An exposed phenylalanine on a helix of the target, a HIT family protein, marked the site for this 65-residue minibinder. Nearby lay a second helix, the edge of a β-sheet and a serine-rich loop. All structures and effects on binding were estimated by computer, and none was measured.

Target sequence: MACCDIFEVFDEKNNLIKEYEHWKLLVRNRNTTLGNCVAITKRHMENFSDITSEEMKEFAHVVKDVERALKQSFSYDKINYLMLMMKDKHAHFHVIPRYAAPRKFAGTQWTDDEWPKSSHLVKAEVPQEVLRQIKKEIIKNL

Starting binder: GDDDDFTIRERRFEDDDGEPFYVYTFEDKKNGETVNVFAYSKKKDFKDVFSDEDIENFKKLAKEY

Predicted complex (target, then binder):
Amino acid sequence: MACCDIFEVFDEKNNLIKEYEHWKLLVRNRNTTLGNCVAITKRHMENFSDITSEEMKEFAHVVKDVERALKQSFSYDKINYLMLMMKDKHAHFHVIPRYAAPRKFAGTQWTDDEWPKSSHLVKAEVPQEVLRQIKKEIIKNL
Amino acid sequence: GDDDDFTIRERRFEDDDGEPFYVYTFEDKKNGETVNVFAYSKKKDFKDVFSDEDIENFKKLAKEY
């Protein structure tokens, strides 16, 4: 019944980049690398196997959009798409741009401290004003 | 290299242009937790998509989450 507050957890009201037919793409309000996003299914599903081929076909379009936007915005070196269904059980992919060298954006130097190792999805609060600037830059380059 | 209590499964999909892409599911046999990794359709050999280090890191990530 009340199993899904994922859109409140990721603060859709403030962080929505683009709504698709089957997915919503949001800038991630807690992230470790510049330009972290989350692509959330609109339909509540708790297992990857529940996602239809039609939904995944659209996700490939989301991937093409986000790669163009994030490359133009932040010049990432590598990008990962990971679905981890533990704390927030509603199906979502983390979109994780990776950086071999620091980037400066919105008054902050962003360093991917774990490069080239796996990105840690640590909950680091990002100020709302910085999130807004990140979102604006991504939307500009969609 | 799957004798470390993980299974790896591959699902193939096609995008709007008919290009294949894949999702690899790394499942921890002990607790059933998974990491699902999206890979582009441009490279079809598993090792061309992921380095050995990437695979090891995904296995570690599955244990952290």
């Amino acid at each position: 019944m009340a199993c899904c507050d994922i859109f409140e957890v990721f603060d859709e009201k403030n962080n929505l980049i683009k709504e698709y037919e089957h997915w919503k793409l949001l800038v991630r309000n807690r992230n470790t690398t510049l330009g972290n996003c989350v692509a959330i299914t609109k339909r509540h599903m708790e297992n990857f196997s529940d996602i239809t081929s039609e939904e995944m076909k659209e996700f490939a379009h989301v991937v093409k959009d986000v790669e163009r936007a994030l490359k133009q915005s932040f010049s990432y070196d590598k990008i990962n798409y990971l679905m981890l269904m533990m704390k927030d059980k509603h199906a979502h992919f983390h979109v994780i741009p990776r950086y071999a060298a620091p980037r400066k954006f919105a008054g902050t130097q962003w360093t991917d401290d774990e490069w080239p190792k796996s990105s840690h999805l640590v909950k680091a609060e990002v100020p709302q004003e910085v999130l807004r600037q990140i979102k604006k830059e991504i939307i500009k380059n969609l | 290299g799957d004798d470390d209590d993980f299974t790896i499964r591959e699902r193939r999909f096609e995008d709007d242009d008919g290009e294949p892409f894949y999702v690899y599911t790394f499942e921890d046999k002990k607790n059933g937790e998974t990491v699902n990794v999206f890979a582009y359709s441009k490279k079809k050999d598993f090792k061309d998509v992921f380095s050995d280090e990437d695979i090891e890191n995904f296995k570690k990530l599955a244990k952290e989450y």

In the starting model, the binder's fourth strand paired with the target's sheet at Y81 and M83. Binder F13 and V23 rested against that phenylalanine, target F48, while the binder's helix covered target L82 and reached the loop around S118. Each variant was made from, and compared with, the best design so far. Substitutions always refer to the binder.

## Variant 1: V35W, E53K

V35W with E53K was predicted to weaken binding, and no reliable pose emerged. V35 had lain against target L84, where tryptophan may be too bulky. E53K put a positive charge near target K117, so either substitution could have contributed.

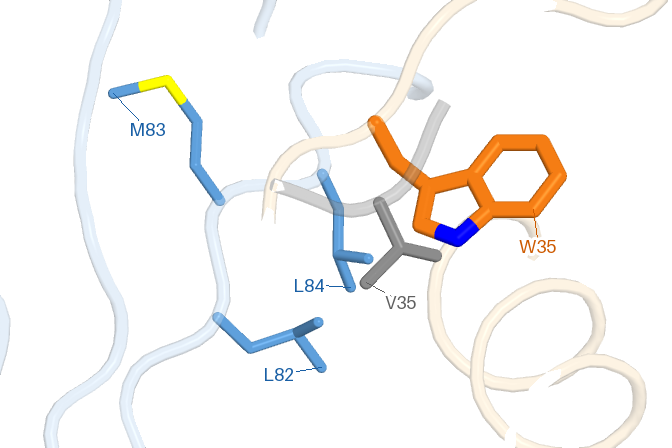
V35W near target L82, M83 and L84, with the old side chain gray, the new one orange and target residues blue. Dashes in these pictures mark polar contacts in a single prediction; the text counts only contacts that most of the models share.

## Variant 2: N36V, Y65F

Combining N36V and Y65F also weakened predicted binding, leaving the pose uncertain. N36 had touched target F48 and hydrogen-bonded to M83, and Y65 had bonded to the backbone of target L121. Neither valine nor phenylalanine can form side-chain hydrogen bonds, a possible reason for the loss.

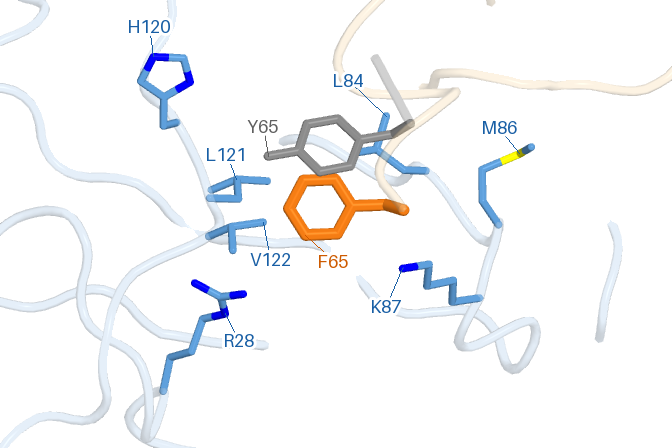
Y65F with target L84, M86, H120 and L121.

## Variant 3: E33D, L61Y

E33D and L61Y together were predicted to strengthen binding, and both were carried forward. D33 kept the contact with target M86. In the binder's helix, Y61 still touched target L82, but also reached S118 and L121 and hydrogen-bonded to S119. That reach plausibly outweighed hydrogen bonds lost at binder N36 and E64, though L61Y was not tested alone.

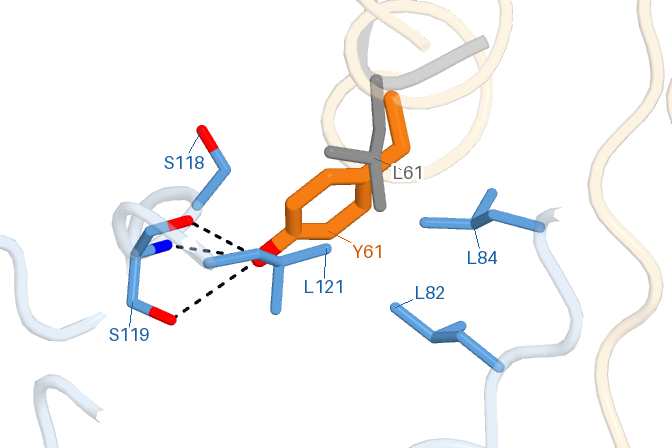
L61Y among target L82, S118, S119 and L121.

## Variant 4: N36S, Y65M

With N36S and Y65M, predicted binding weakened. Serine preserved the backbone pairing with target M83 but no longer packed against F48. At the binder's C-terminus, methionine kept target L84 and exchanged L121 for M86. Thinner coverage of these hydrophobic residues may have been the cost.

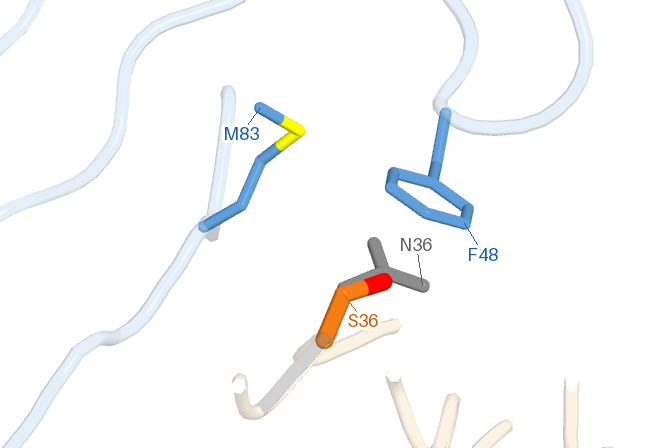
N36S beside target F48 and M83.

## Variant 5: D15G, V37E

D15G plus V37E was predicted to weaken binding greatly, and the binder could not be placed with confidence. Glycine removed the acid that had paired with target K64. Glutamate replaced a valine lying on target L82, and burying a charge there would probably be unfavorable.

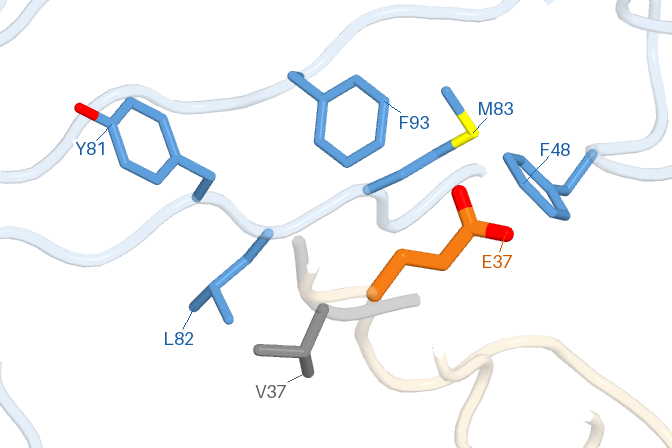
V37E, laid onto the earlier design's pose, near target Y81, L82 and M83.

## Variant 6: V35W, F38W

The pair V35W and F38W sharply weakened modelled binding and gave no dependable pose. F38 had occupied a pocket formed by target F59, A60, V63, Y81 and F93, while V35 lay over L82 and L84. Either tryptophan might have crowded the paired strands apart.

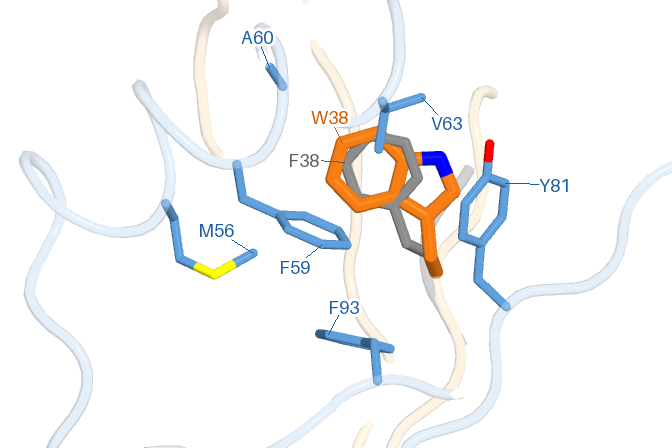
F38W with target F59, A60, V63, Y81 and F93.

## Variant 7: F13L, F38I

F13L and F38I were predicted to weaken binding severely, again without a settled pose. F13, on the binder's second strand, had spanned target F48, S53 and M56, and F38 had filled the neighboring pocket. Both replacements were hydrophobic but smaller, suggesting that shape mattered at one or both positions.

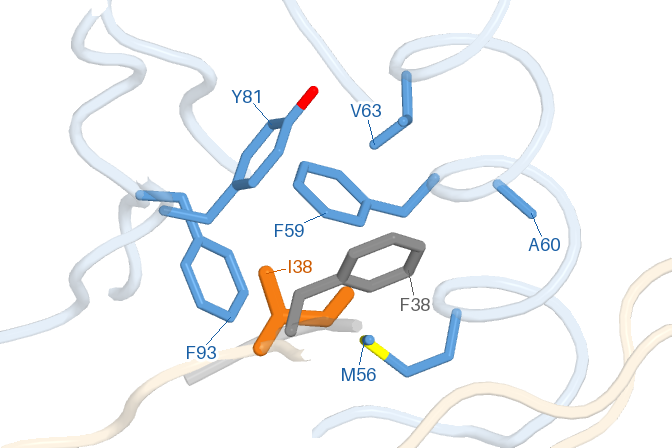
F38I with target M56, F59, V63, Y81 and F93.

## Variant 8: E19D, S51K

For E19D with S51K, the prediction was weaker binding. Position 19 had no lasting target contact before or after, and lysine lost the faint contact of S51 with target K78. These contacts explained little, although repulsion between the lysines was possible.

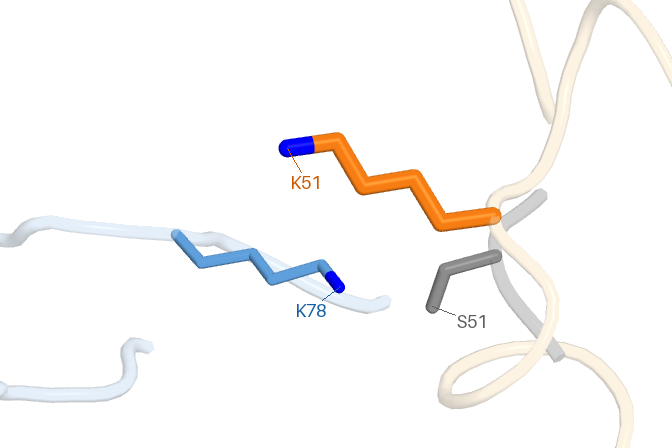
S51K and target K78.

## Variant 9: Y40R, Y61F

Y40R and Y61F left predicted binding about the same and were not kept. The pose shifted, and R40 formed a salt bridge with target E67 where Y40 had leaned on K64. Lacking the hydroxyl, F61 lost the bonds to target S119 and settled against R28, L84, H94 and L121. Gains and losses apparently balanced.

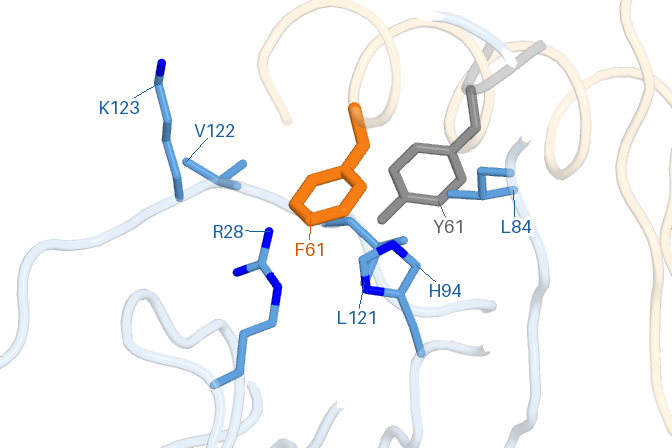
Y61F near target R28, L84, H94 and L121, with the old binder laid onto the new pose.

## Variant 10: D15L, N57Y

D15L together with N57Y greatly weakened predicted binding, and no trustworthy pose was found. Leucine could not keep the salt bridge to target K64. N57, in the binder's helix, had hydrogen-bonded to the backbone of target P116 and S118, and a tyrosine ring may not have fitted so close to that loop.

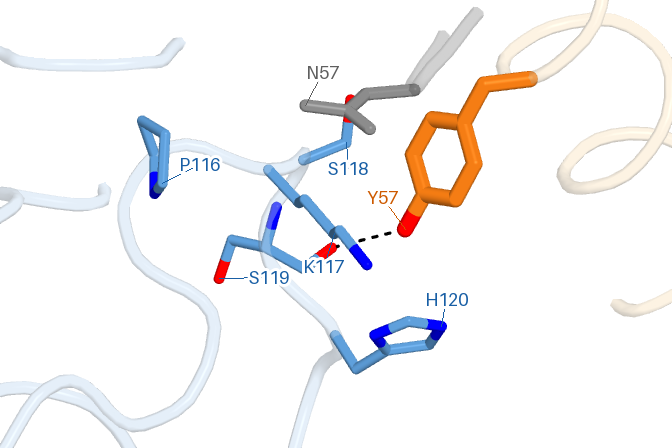
N57Y beside target P116, K117 and S118.

## Variant 11: D33R, S51D

D33R with S51D strengthened predicted binding, and this became the best design so far. R33 left target M86 and only grazed M85. D51, in the loop before the binder's helix, formed a salt bridge with target K78, against which binder D54 now also packed. Charge matching was a plausible cause, consistent with the outcome of the S51K variant, but neither substitution was isolated.

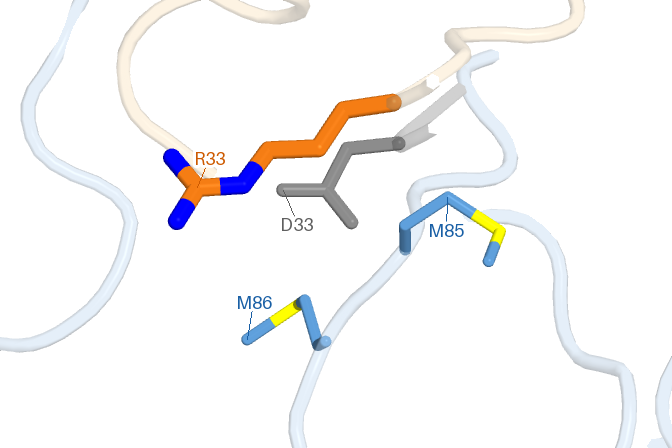
D33R near target M85 and M86.

## Variant 12: T34V, F58H

T34V and F58H were predicted to weaken binding by a wide margin. F58 had covered target N80 and L82, whereas the smaller, more polar histidine only brushed L82 and S118. The pose moved: V34 met target F48, binder V35 left L82 and L84, and binder V37 paired with the M83 backbone. The strand appeared to have slipped out of register.

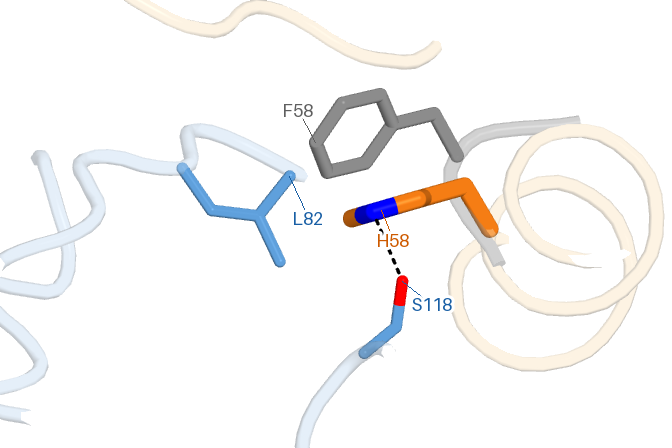
F58H near target L82 and S118, with the old binder laid onto the new pose.

## Variant 13: N57D, K60E

N57D plus K60E made no real difference to predicted binding and was not adopted. D57, similar in size to asparagine, kept the hydrogen bond to the target S118 backbone but not to P116. E60 made no lasting contact. Binder D51 lost its salt bridge to target K78, so that pairing seemed dispensable here.

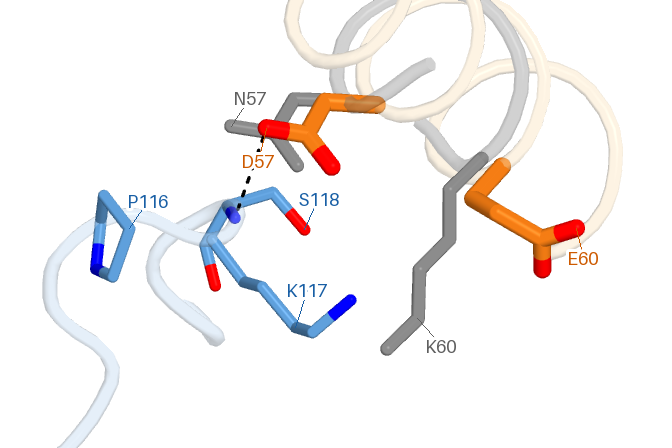
N57D and K60E near target P116, K117 and S118.

## Variant 14: N36F, Y40W

Introducing N36F and Y40W weakened predicted binding drastically, and the pose was unresolved. N36 had sat against target F48 at the strand pairing, and Y40 against target A60 and K64. Both side chains grew, possibly beyond the room available.

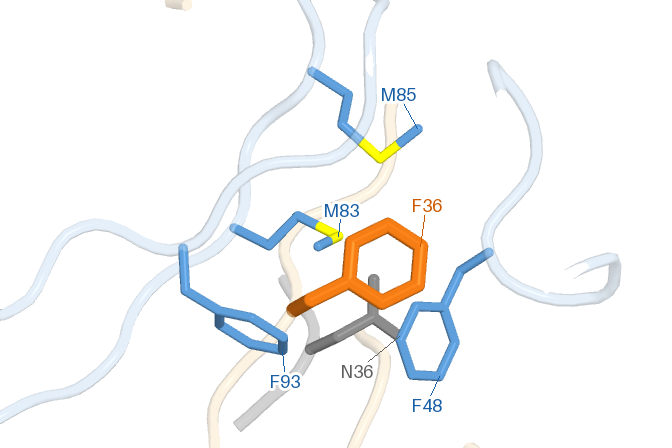
N36F with target F48, M83, M85 and F93.

## Variant 15: N36I, F38L

N36I with F38L was predicted to weaken binding substantially. Both positions lost their backbone bonds, to target M83 and Y81 respectively. I36 moved from target F48 to L84, and L38 left the pocket for L82. Binder V37 took over the pairing with M83, which again suggested a slipped strand.

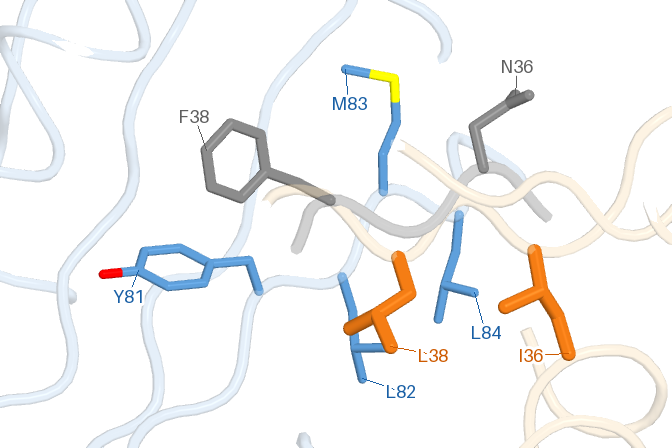
F38L and N36I along target Y81 to L84, with the old binder laid onto the new pose.

## Variant 16: D17H, D54E, Y61L

D17H, D54E and Y61L together strengthened predicted binding, and all were retained. The longer E54 kept the salt bridge with target K78 and added a hydrogen bond to N80, which may have helped. The other contacts did not explain the gain. L61, the original residue, touched only target L84, giving up the bonds to S119, and binder positions 15 and 17 both lost their salt bridges to target K64.

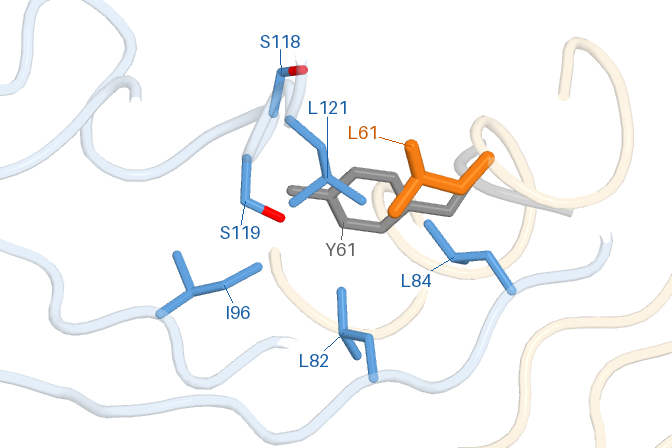
Y61L with target L82, L84, S118, S119 and L121.

## Variant 17: R11K, V37M

R11K and V37M markedly weakened predicted binding. K11 packed against target F48, which arginine had only skimmed, and M37 still touched target L82. However, binder V35 lost L82, and binder F38 lost target M56 and A60. The longer, less strand-favoring methionine may have disturbed the seating of its neighbors.

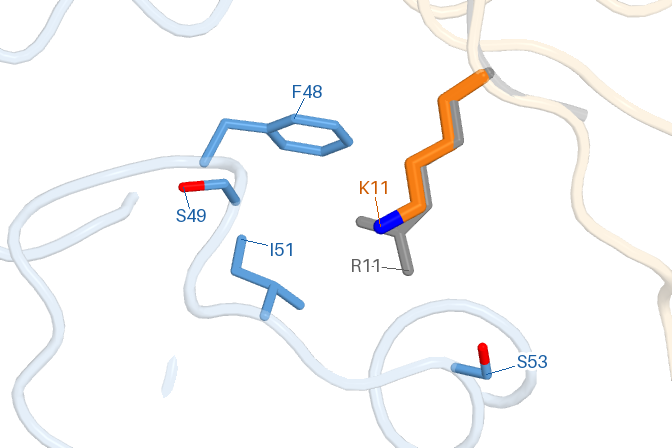
R11K near target F48, S49, I51 and S53.

## Variant 18: F13V, E54S, K60Y

The combination of F13V, E54S and K60Y was predicted to weaken binding heavily and yielded no credible pose. Valine was probably too small to span target F48, S53 and M56 as F13 had, and serine could not replace the salt bridge from E54 to target K78. K60 had scarcely met the target, leaving the effect of tyrosine unclear.

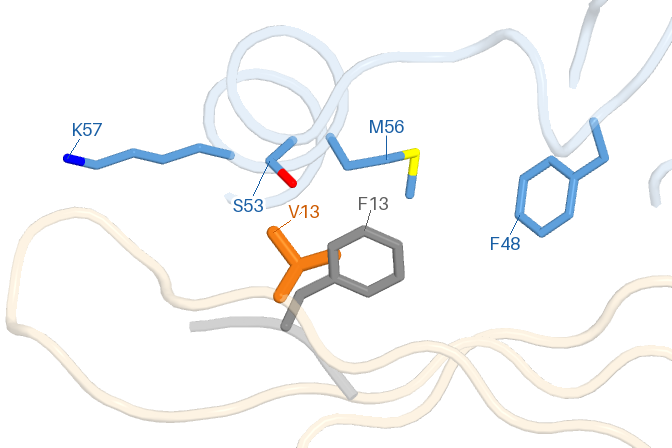
F13V with target F48, S53 and M56.

## Variant 19: E53R, N57E

With E53R and N57E, modelled binding was far weaker. R53 kept target P116 but lost K117, perhaps through charge repulsion, while E57 stayed against target S118. Binder R11 gained hydrogen bonds to the backbone of target F48 and I51, but binder V35, F38 and Y40 lost packing on L82, A60 and V63 respectively.

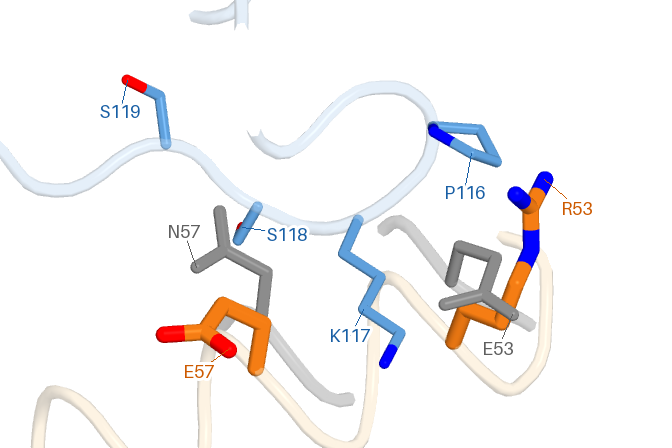
E53R and N57E beside target P116, K117 and S118.

## What the predictions favor

The best design overall was variant 16, which had a confidently modelled interface and was predicted to bind far more strongly than the start. Its net substitutions were D17H, E33R, S51D and D54E.

Final binder: GDDDDFTIRERRFEDDHGEPFYVYTFEDKKNGRTVNVFAYSKKKDFKDVFDDEEIENFKKLAKEY

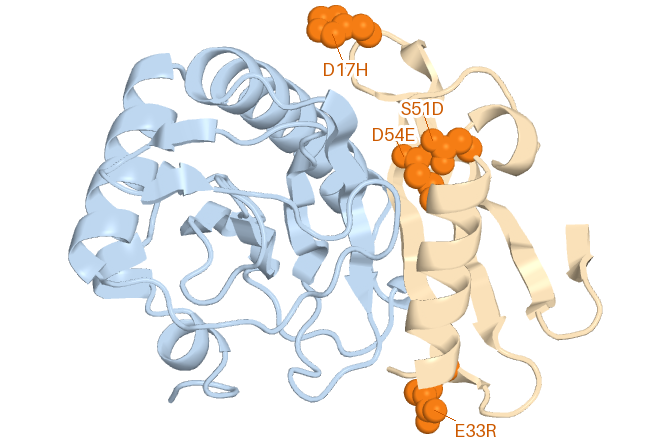
The final complex, with the target pale blue, the binder pale orange and side chains that differ from the start as orange spheres.

Because substitutions were always combined, the preferences at single positions remained inferences. The predictions favored a binder strand held in register, with positions 34, 36 and 38 bonded to the backbone of target M85, M83 and Y81. That strand did best with valines at 35 and 37 over target L82 and L84, asparagine at 36 beside F48, and phenylalanine at 38 in the pocket lined by F59, V63 and Y81. Binder F13, F21 and V23 completed the hydrophobic cover of target F48, M56 and A60.

Around the binder's helix, the models favored phenylalanine at 58 over target L82, acids at 51 and 54 facing K78, and glutamate at 53 near K117. Position 61 accepted leucine or an aromatic ring, and salt bridges to target K64 appeared optional. The changes to avoid, judging by the predictions, were added bulk or charge at 35 to 38, smaller side chains at 13, 38 or 58, and positive charges facing target K78 or K117.